The target is adenosylmethionine decarboxylase from Candidatus Woesearchaeota archaeon.

Target sequence: MEGSHLVGYIQVGKGVDLSSVGAVRSMGKSVCGEAGFRVVSEHHYKFSKPDGITFCFILAESHMVVHTWPEERKLFFDVFSCHRRINSKKMLLILSRNFGGSVKKAAGMRY

Starting minibinder sequence: SEADVVRRVVADQERMARELVGARRARSRVEQLRPGRYQLVIEAGGYEARIAFVIRNNRLVEIHTGPPRPSPRARRR

Predicted complex (target, then binder):
């Protein structure tokens, strides 16, 4: 059985709102939709001192979690699927396009 | 075996952590919190990453990687 884990950082452009729960949710749902993941539930936590959001999208036997640092205009993504292979290059393009940024570092593995 | 899956997860997560922070070496420790559930801490390049994972029926079924954060020792340099 094949699975994939992909993690990394995106540096986002000016005007991308990483401190709004609604904005992060919208961008994350767009990633899931374009990647063909069906979101079954969502959970988030908004931090202060420093500001940031952790947003978790639960997919059937998969997930995507995003951690944001608005002051640094960056985010960390954590995508895992336990029964679906993820094309890393395609996924990184989907992430960068929908979050309005560029991937600075990424690493992944397959099972 | 479950132990084999644990070893593979640890090795892969160490490599991923090294790649994320640009380090040549990593140290890690894994702790079984309860049957099938593990916590893994990796130190690499002055950063620390915390990972939680679950194995069921000799398969990795959940893994969550916290973003690498500067370790307390690295912040003192």
């Amino acid at each position: 059985m094949e699975g994939s884990h992909l993690v990394g950082y995106i540096q986002v452009g000016k005007g991308v709102d990483l401190s709004s729960v609604g904005a992060v949710r919208s961008m994350g749902k767009s990633v899931c939709g374009e990647a063909g993941f069906r979101v079954v539930s969502e959970h988030h936590y908004k931090f202060s001192k420093p500001d940031g959001i952790t947003f978790c999208f639960i997919l059937a036997e998969s997930h995507m979690v995003v951690h944001t640092w608005p002051e640094e205009r960056k985010l960390f993504f954590d995508v895992f699927s336990c029964h679906r292979r993820i094309n890393s290059k395609k996924m990184l393009l989907i992430l960068s396009r929908n979050f309005g940024g560029s991937v600075k570092k990424a690493a992944g593995m397959r099972y | 075996s479950e132990a084999d899956v644990v070893r593979r997860v640890v090795a892969d997560q160490e490599r991923m952590a090294r790649e994320l922070v640009g380090a040549r070496r990593a140290r890690s420790r894994v702790e079984q919190l309860r049957p099938g559930r593990y916590q893994l801490v990796i130190e690499a390049g002055g950063y620390e990453a915390r990972i939680a994972f679950v194995i069921r029926n000799n398969r990795l079924v959940e893994i969550h990687t916290g973003p690498p954060r500067p370790s307390p020792r690295a912040r003192r340099r």

All structures and binding outcomes here are computed predictions, not measurements.

For M16Q+R59Y, predicted binding to the target is much lower. In the starting binder, M16 on the first helix lies against target H5, A107, G108 and M109, while R59 on the fourth strand only grazes target C82. The variant cannot be placed reliably. Putting a polar amide into methionine's packing site is a plausible cause, though the two mutations are not separated.

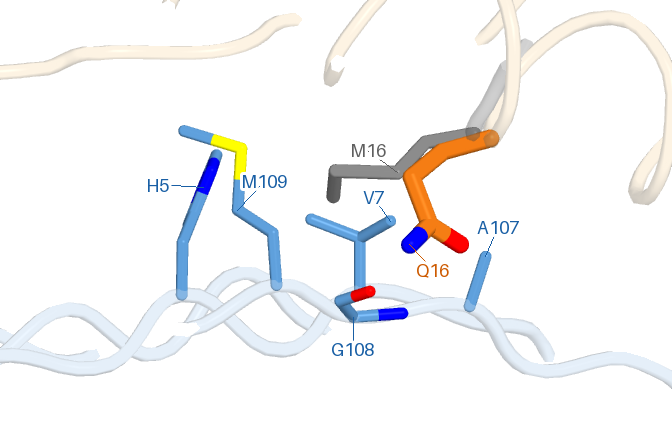
M16Q laid onto the earlier pose, with the old side chain gray, the new one orange, and target H5, V7, A107, G108 and M109 blue. The close-ups each come from a single predicted structure, whose polar contacts are dashed; the text counts only contacts that most of the models share.

Carrying D12S+I63V, the design is predicted to bind more strongly than the starting one. On the helix, S12 keeps aspartate's contact with target M109 and adds packing and a hydrogen bond to target Y111. On the strand, V63 preserves isoleucine's contacts with target H5 and F80 and its backbone hydrogen bond to target H63. The Y111 interaction may explain the gain, but either mutation could contribute. Both are carried forward.

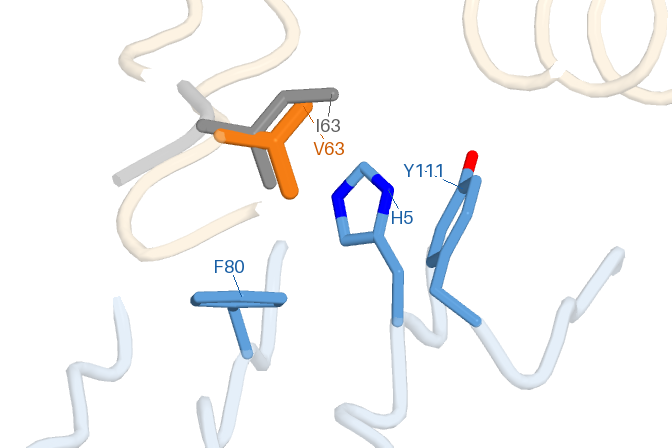
I63V beside target H5, F80 and Y111.

According to the structural model, Q13R+E19A greatly decreases binding. On the binder's helix, Q13 hydrogen-bonds to target H5 and Y111, and E19 rests against target A107. No dependable complex emerges after mutation. The longer, charged arginine may not reproduce glutamine's bonds, and alanine may fall short of A107.

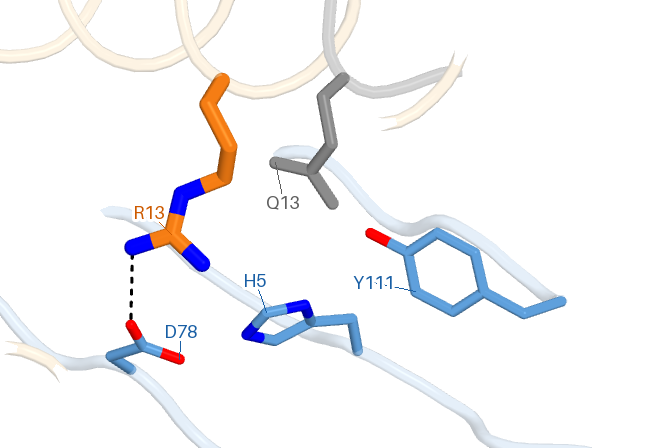
Q13R near target H5, D78 and Y111.

When it comes to H64R+P68Y, predicted binding gets much worse. On the strand, R64 touches target H63 as histidine does. In the following loop, Y68 trades proline's packing against target F76 for a backbone hydrogen bond to target Y9. Binder S12 also loses its bond to target Y111, and binder L20 its contact with F76, suggesting a disturbance that spreads to the helix.

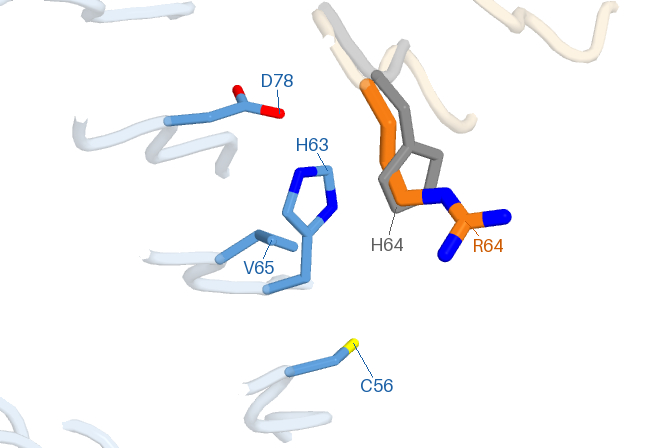
H64R with target C56, H63, V65 and D78.

For T65S+P67D, computed binding is far lower. Binder T65 makes a backbone hydrogen bond to target D78, and P67 in the loop nestles among target H67, W69 and F76. The variant has no trustworthy placement. Serine could keep a backbone bond, so a charged aspartate among those rings is the likelier problem.

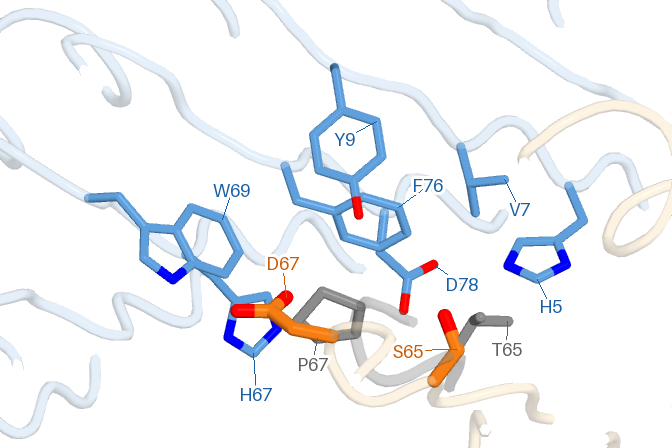
T65S+P67D laid onto the earlier pose, near target H67, W69, F76 and D78.

Carrying G66A, the binder is expected to bind more strongly than the best design so far. This loop position only brushes target F76 before and after, so the contacts do not explain the gain. Alanine allows fewer backbone conformations than glycine and may steady the loop. G66A is kept alongside D12S+I63V.

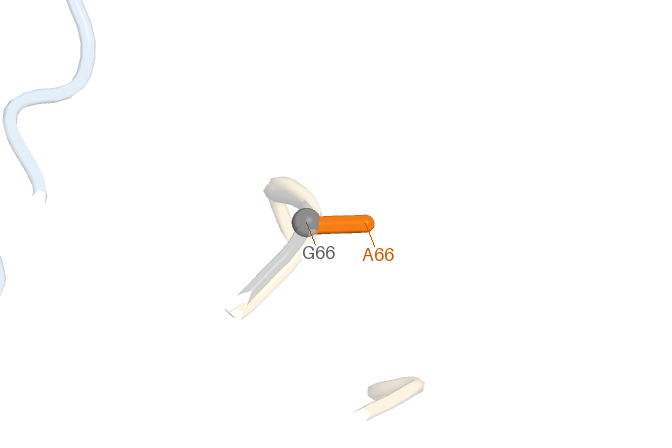
G66A, with no target residue close enough to be drawn.

According to the model, E19A+E62R sharply decreases binding. Binder E19 meets target A107 from the helix, while E62 on the strand has only a marginal contact with target F80. The variant's position is uncertain. Removing two negative charges and adding a positive one could matter beyond these modest contacts.

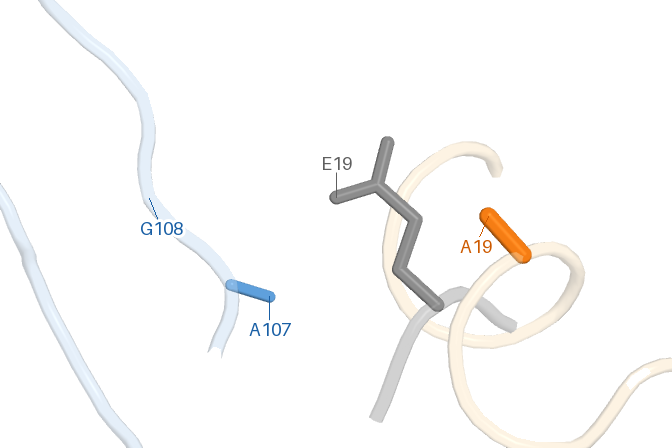
E19A laid onto the earlier pose, beside target A107 and G108.

With R8K+R15F, predicted binding gets worse. On the helix, R8 hydrogen-bonds to the backbone of target R110, whereas K8 merely skims target Y111. Binder F15 engages target M109 more fully than arginine does, but binder R59 loses a hydrogen bond to target H83. The added packing apparently fails to repay the lost polar interactions.

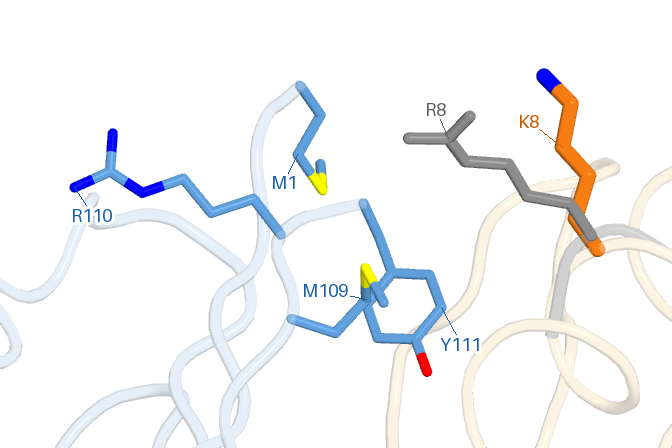
R8K with target M1, M109, R110 and Y111.

For E62N+P68L, modelled binding is much lower. On the strand, N62 replaces a faint contact with target F80 by a hydrogen bond to target H63. In the loop, L68 gives up proline's contact with target F76 and scarcely reaches target Y9. Binder L20 loses F76 too, just as in the variant containing P68Y, which suggests that proline helps seat both loop and helix.

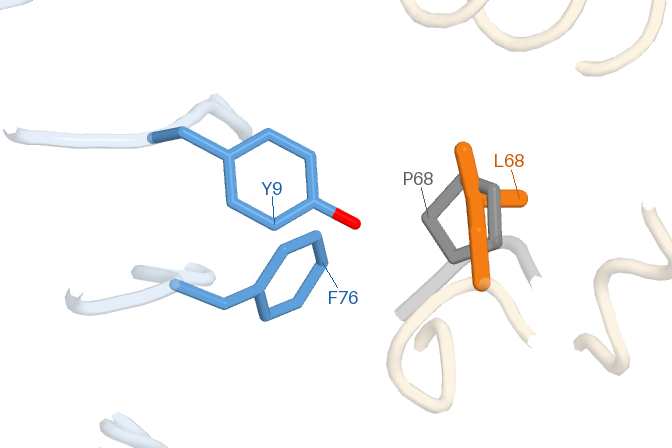
P68L near target Y9 and F76.

Carrying Q13H, the binder is predicted to be far weaker than the best design so far. Glutamine hydrogen-bonds to target H5 and Y111, and with histidine there is no convincing bound arrangement. This single mutation shows the position's sensitivity: histidine can also form hydrogen bonds, but its ring probably lacks the reach and geometry of glutamine's amide.

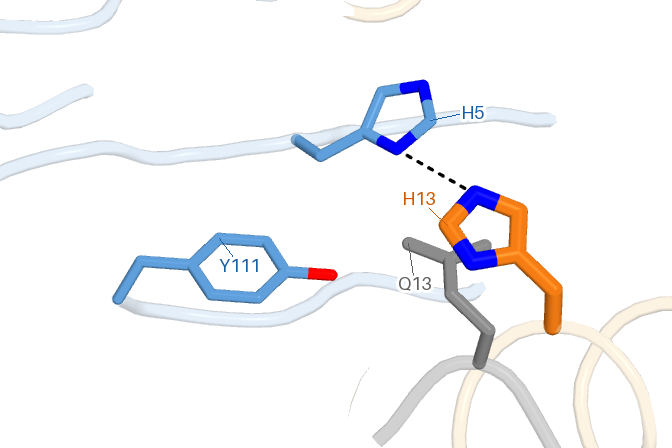
Q13H beside target H5 and Y111.

In the structural model, V9M+P67S greatly decreases binding. Binder V9 on the helix contacts target Y111, and binder P67 sits against target H67, W69 and F76. The new contacts cannot be read reliably. Methionine may crowd Y111, while serine, like aspartate earlier, removes a rigid nonpolar ring from an aromatic patch.

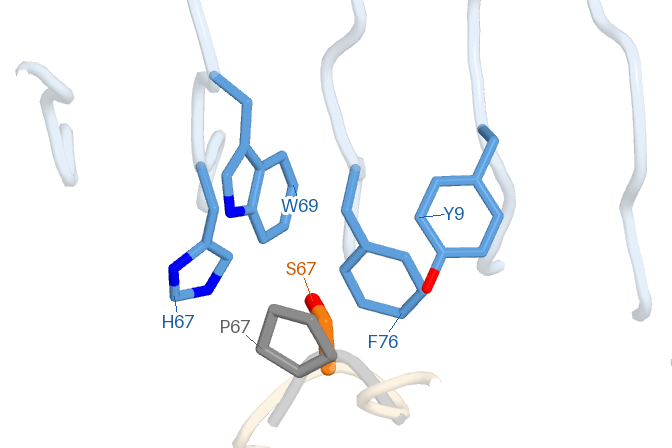
P67S laid onto the earlier pose, among target Y9, H67, W69 and F76.

When it comes to V9A+R59H, computed binding gets much worse. Shortening binder V9 to alanine leaves little contact with target Y111. On the strand, H59 loses arginine's hydrogen bond to target H83 and finds no lasting partner. Binder R15 gains contact with target M109, apparently too little to offset these losses.

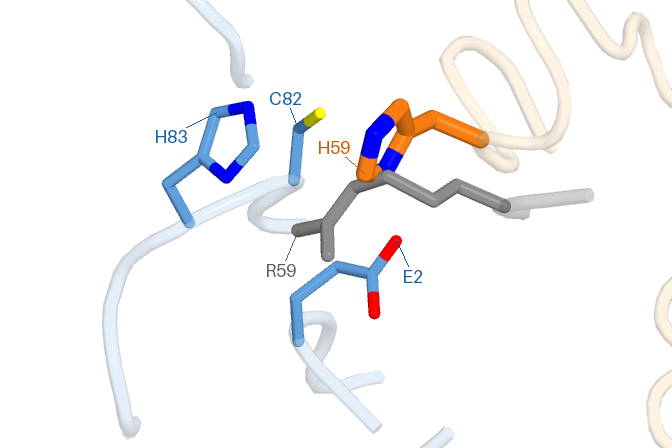
R59H with target E2, C82 and H83.

For M16P+V63L, predicted binding is far lower. Binder M16 covers target H5 and A107 through M109, while binder V63 meets target H5 and F80. The variant yields no credible complex. Proline removes a long side chain and tends to break helices, making it a natural suspect, although leucine may also contribute.

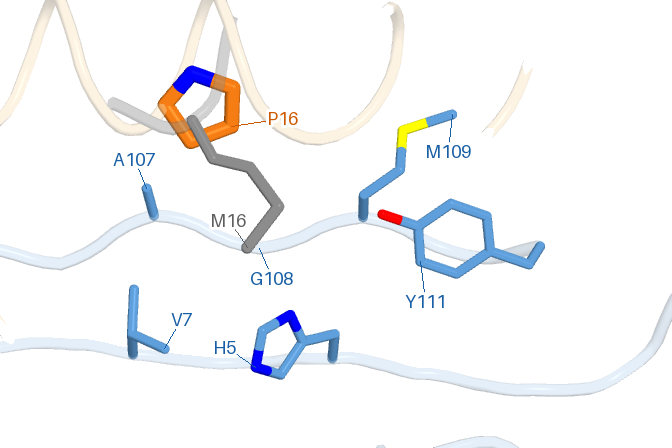
M16P laid onto the earlier pose, near target H5, V7, A107, G108 and M109.

Carrying R15L, the binder is expected to be much weaker than the best design so far. Arginine at this helix position only grazes target M109, yet the leucine variant cannot be positioned with confidence. The contacts do not explain so large an effect; arginine's charge or polarity may matter.

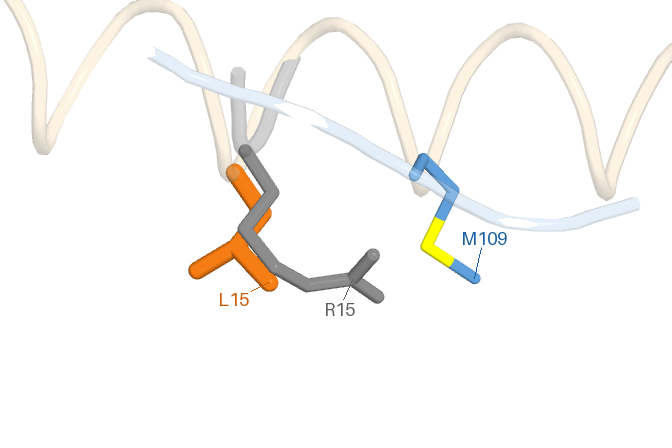
R15L laid onto the earlier pose, beside target M109.

According to the model, Q13N+L20I sharply decreases binding. Binder Q13 bonds to target H5 and Y111, and L20, further along the helix, fits against target V7, F76, K105 and A106. The variant's binding mode is unresolved. Asparagine may be too short, consistent with the other replacements of Q13, and isoleucine's branching near the backbone may fit poorly.

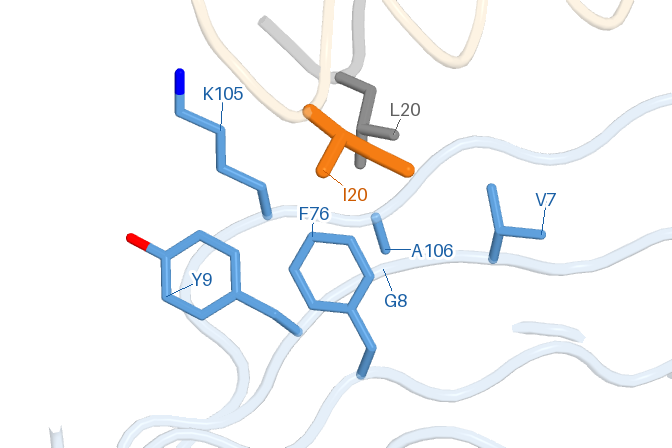
L20I among target V7, Y9, F76, K105 and A106.

With E19A+V63L, predicted binding gets much worse. Binder E19 contacts target A107 and binder V63 contacts target H5 and F80, but their replacements have no reliable placement. Each mutation has already appeared in a much weaker predicted binder, never alone, so the loss cannot be assigned to either.

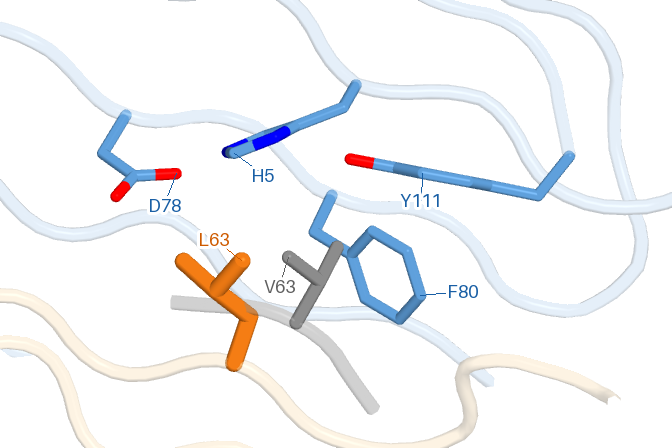
V63L near target H5, D78, F80 and Y111.

For H64K+T65Q, computed binding is about steady. On the strand, position 64 shifts its contact from target V65 to target H63. Binder Q65 retains threonine's packing against target F76 and backbone bond to target D78, and also reaches target V7. Binder R15 gains contact with target M109. These changes bring no clear advantage, and the mutations are not kept.

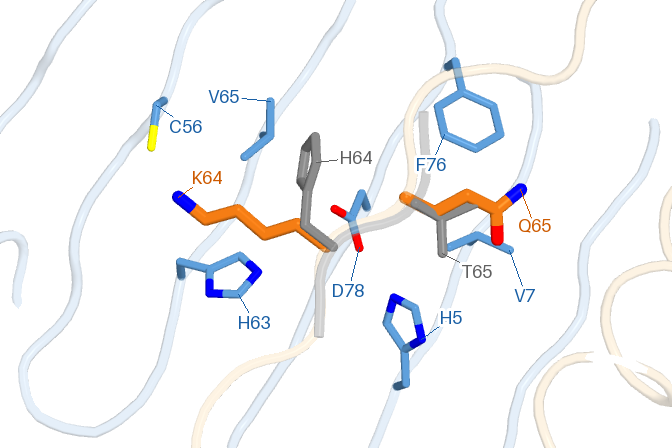
H64K+T65Q with target V7, H63, V65, F76 and D78.

Carrying S12N+T65M, the binder is predicted to be stronger than the best design so far. Binder N12 contacts target M109 and Y111, as serine does. Binder M65 keeps the interactions with target F76 and D78 and adds target V7, while binder R15 settles against M109. Glutamine at position 65 also reaches V7, so methionine's nonpolar character may be what suits this site, though the accompanying mutations differ. Both changes are kept.

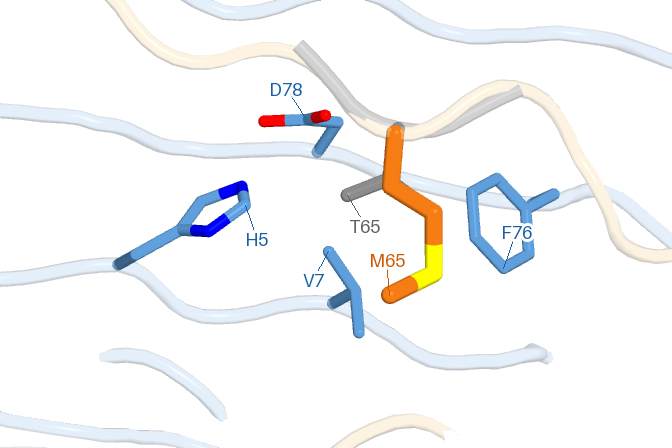
T65M beside target H5, V7, F76 and D78.

The best design overall carries D12N+I63V+T65M+G66A relative to the start. It is predicted to bind far better, with a confidently modelled interface.

Final sequence: SEADVVRRVVANQERMARELVGARRARSRVEQLRPGRYQLVIEAGGYEARIAFVIRNNRLVEVHMAPPRPSPRARRR

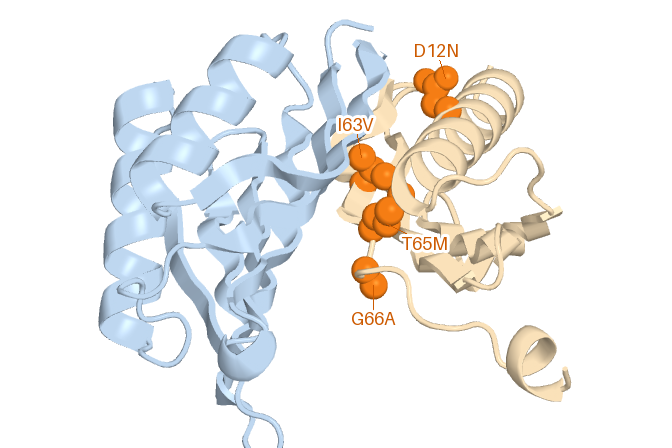
The whole final complex, with the target pale blue, the binder pale orange and side chains that differ from the start as orange spheres.

The predictions favor a binder that covers the target's strands with nonpolar side chains. From the helix, V9 meets target Y111, M16 spans target H5, V7 and A107 through M109, and L20 reaches target V7 and F76. From the strand, L60 and V63 cover target F80, while M65 lies against target V7 and F76 and keeps a backbone hydrogen bond to target D78. In the binder's loop, alanine is favored over glycine at 66, followed by prolines at 67 and 68 against the target's aromatic rings.

Among the binder's polar residues, the predictions favor glutamine at 13, bonded to target H5 and Y111, and arginine at 15. Neutral polar residues at 12 accompany gains, though only in paired mutations. The clearest changes to avoid are Q13H and R15L. Paired mutations also argue, less directly, against replacing V9, M16 or either loop proline, and against giving up the hydrogen bonds of binder R8 and R59.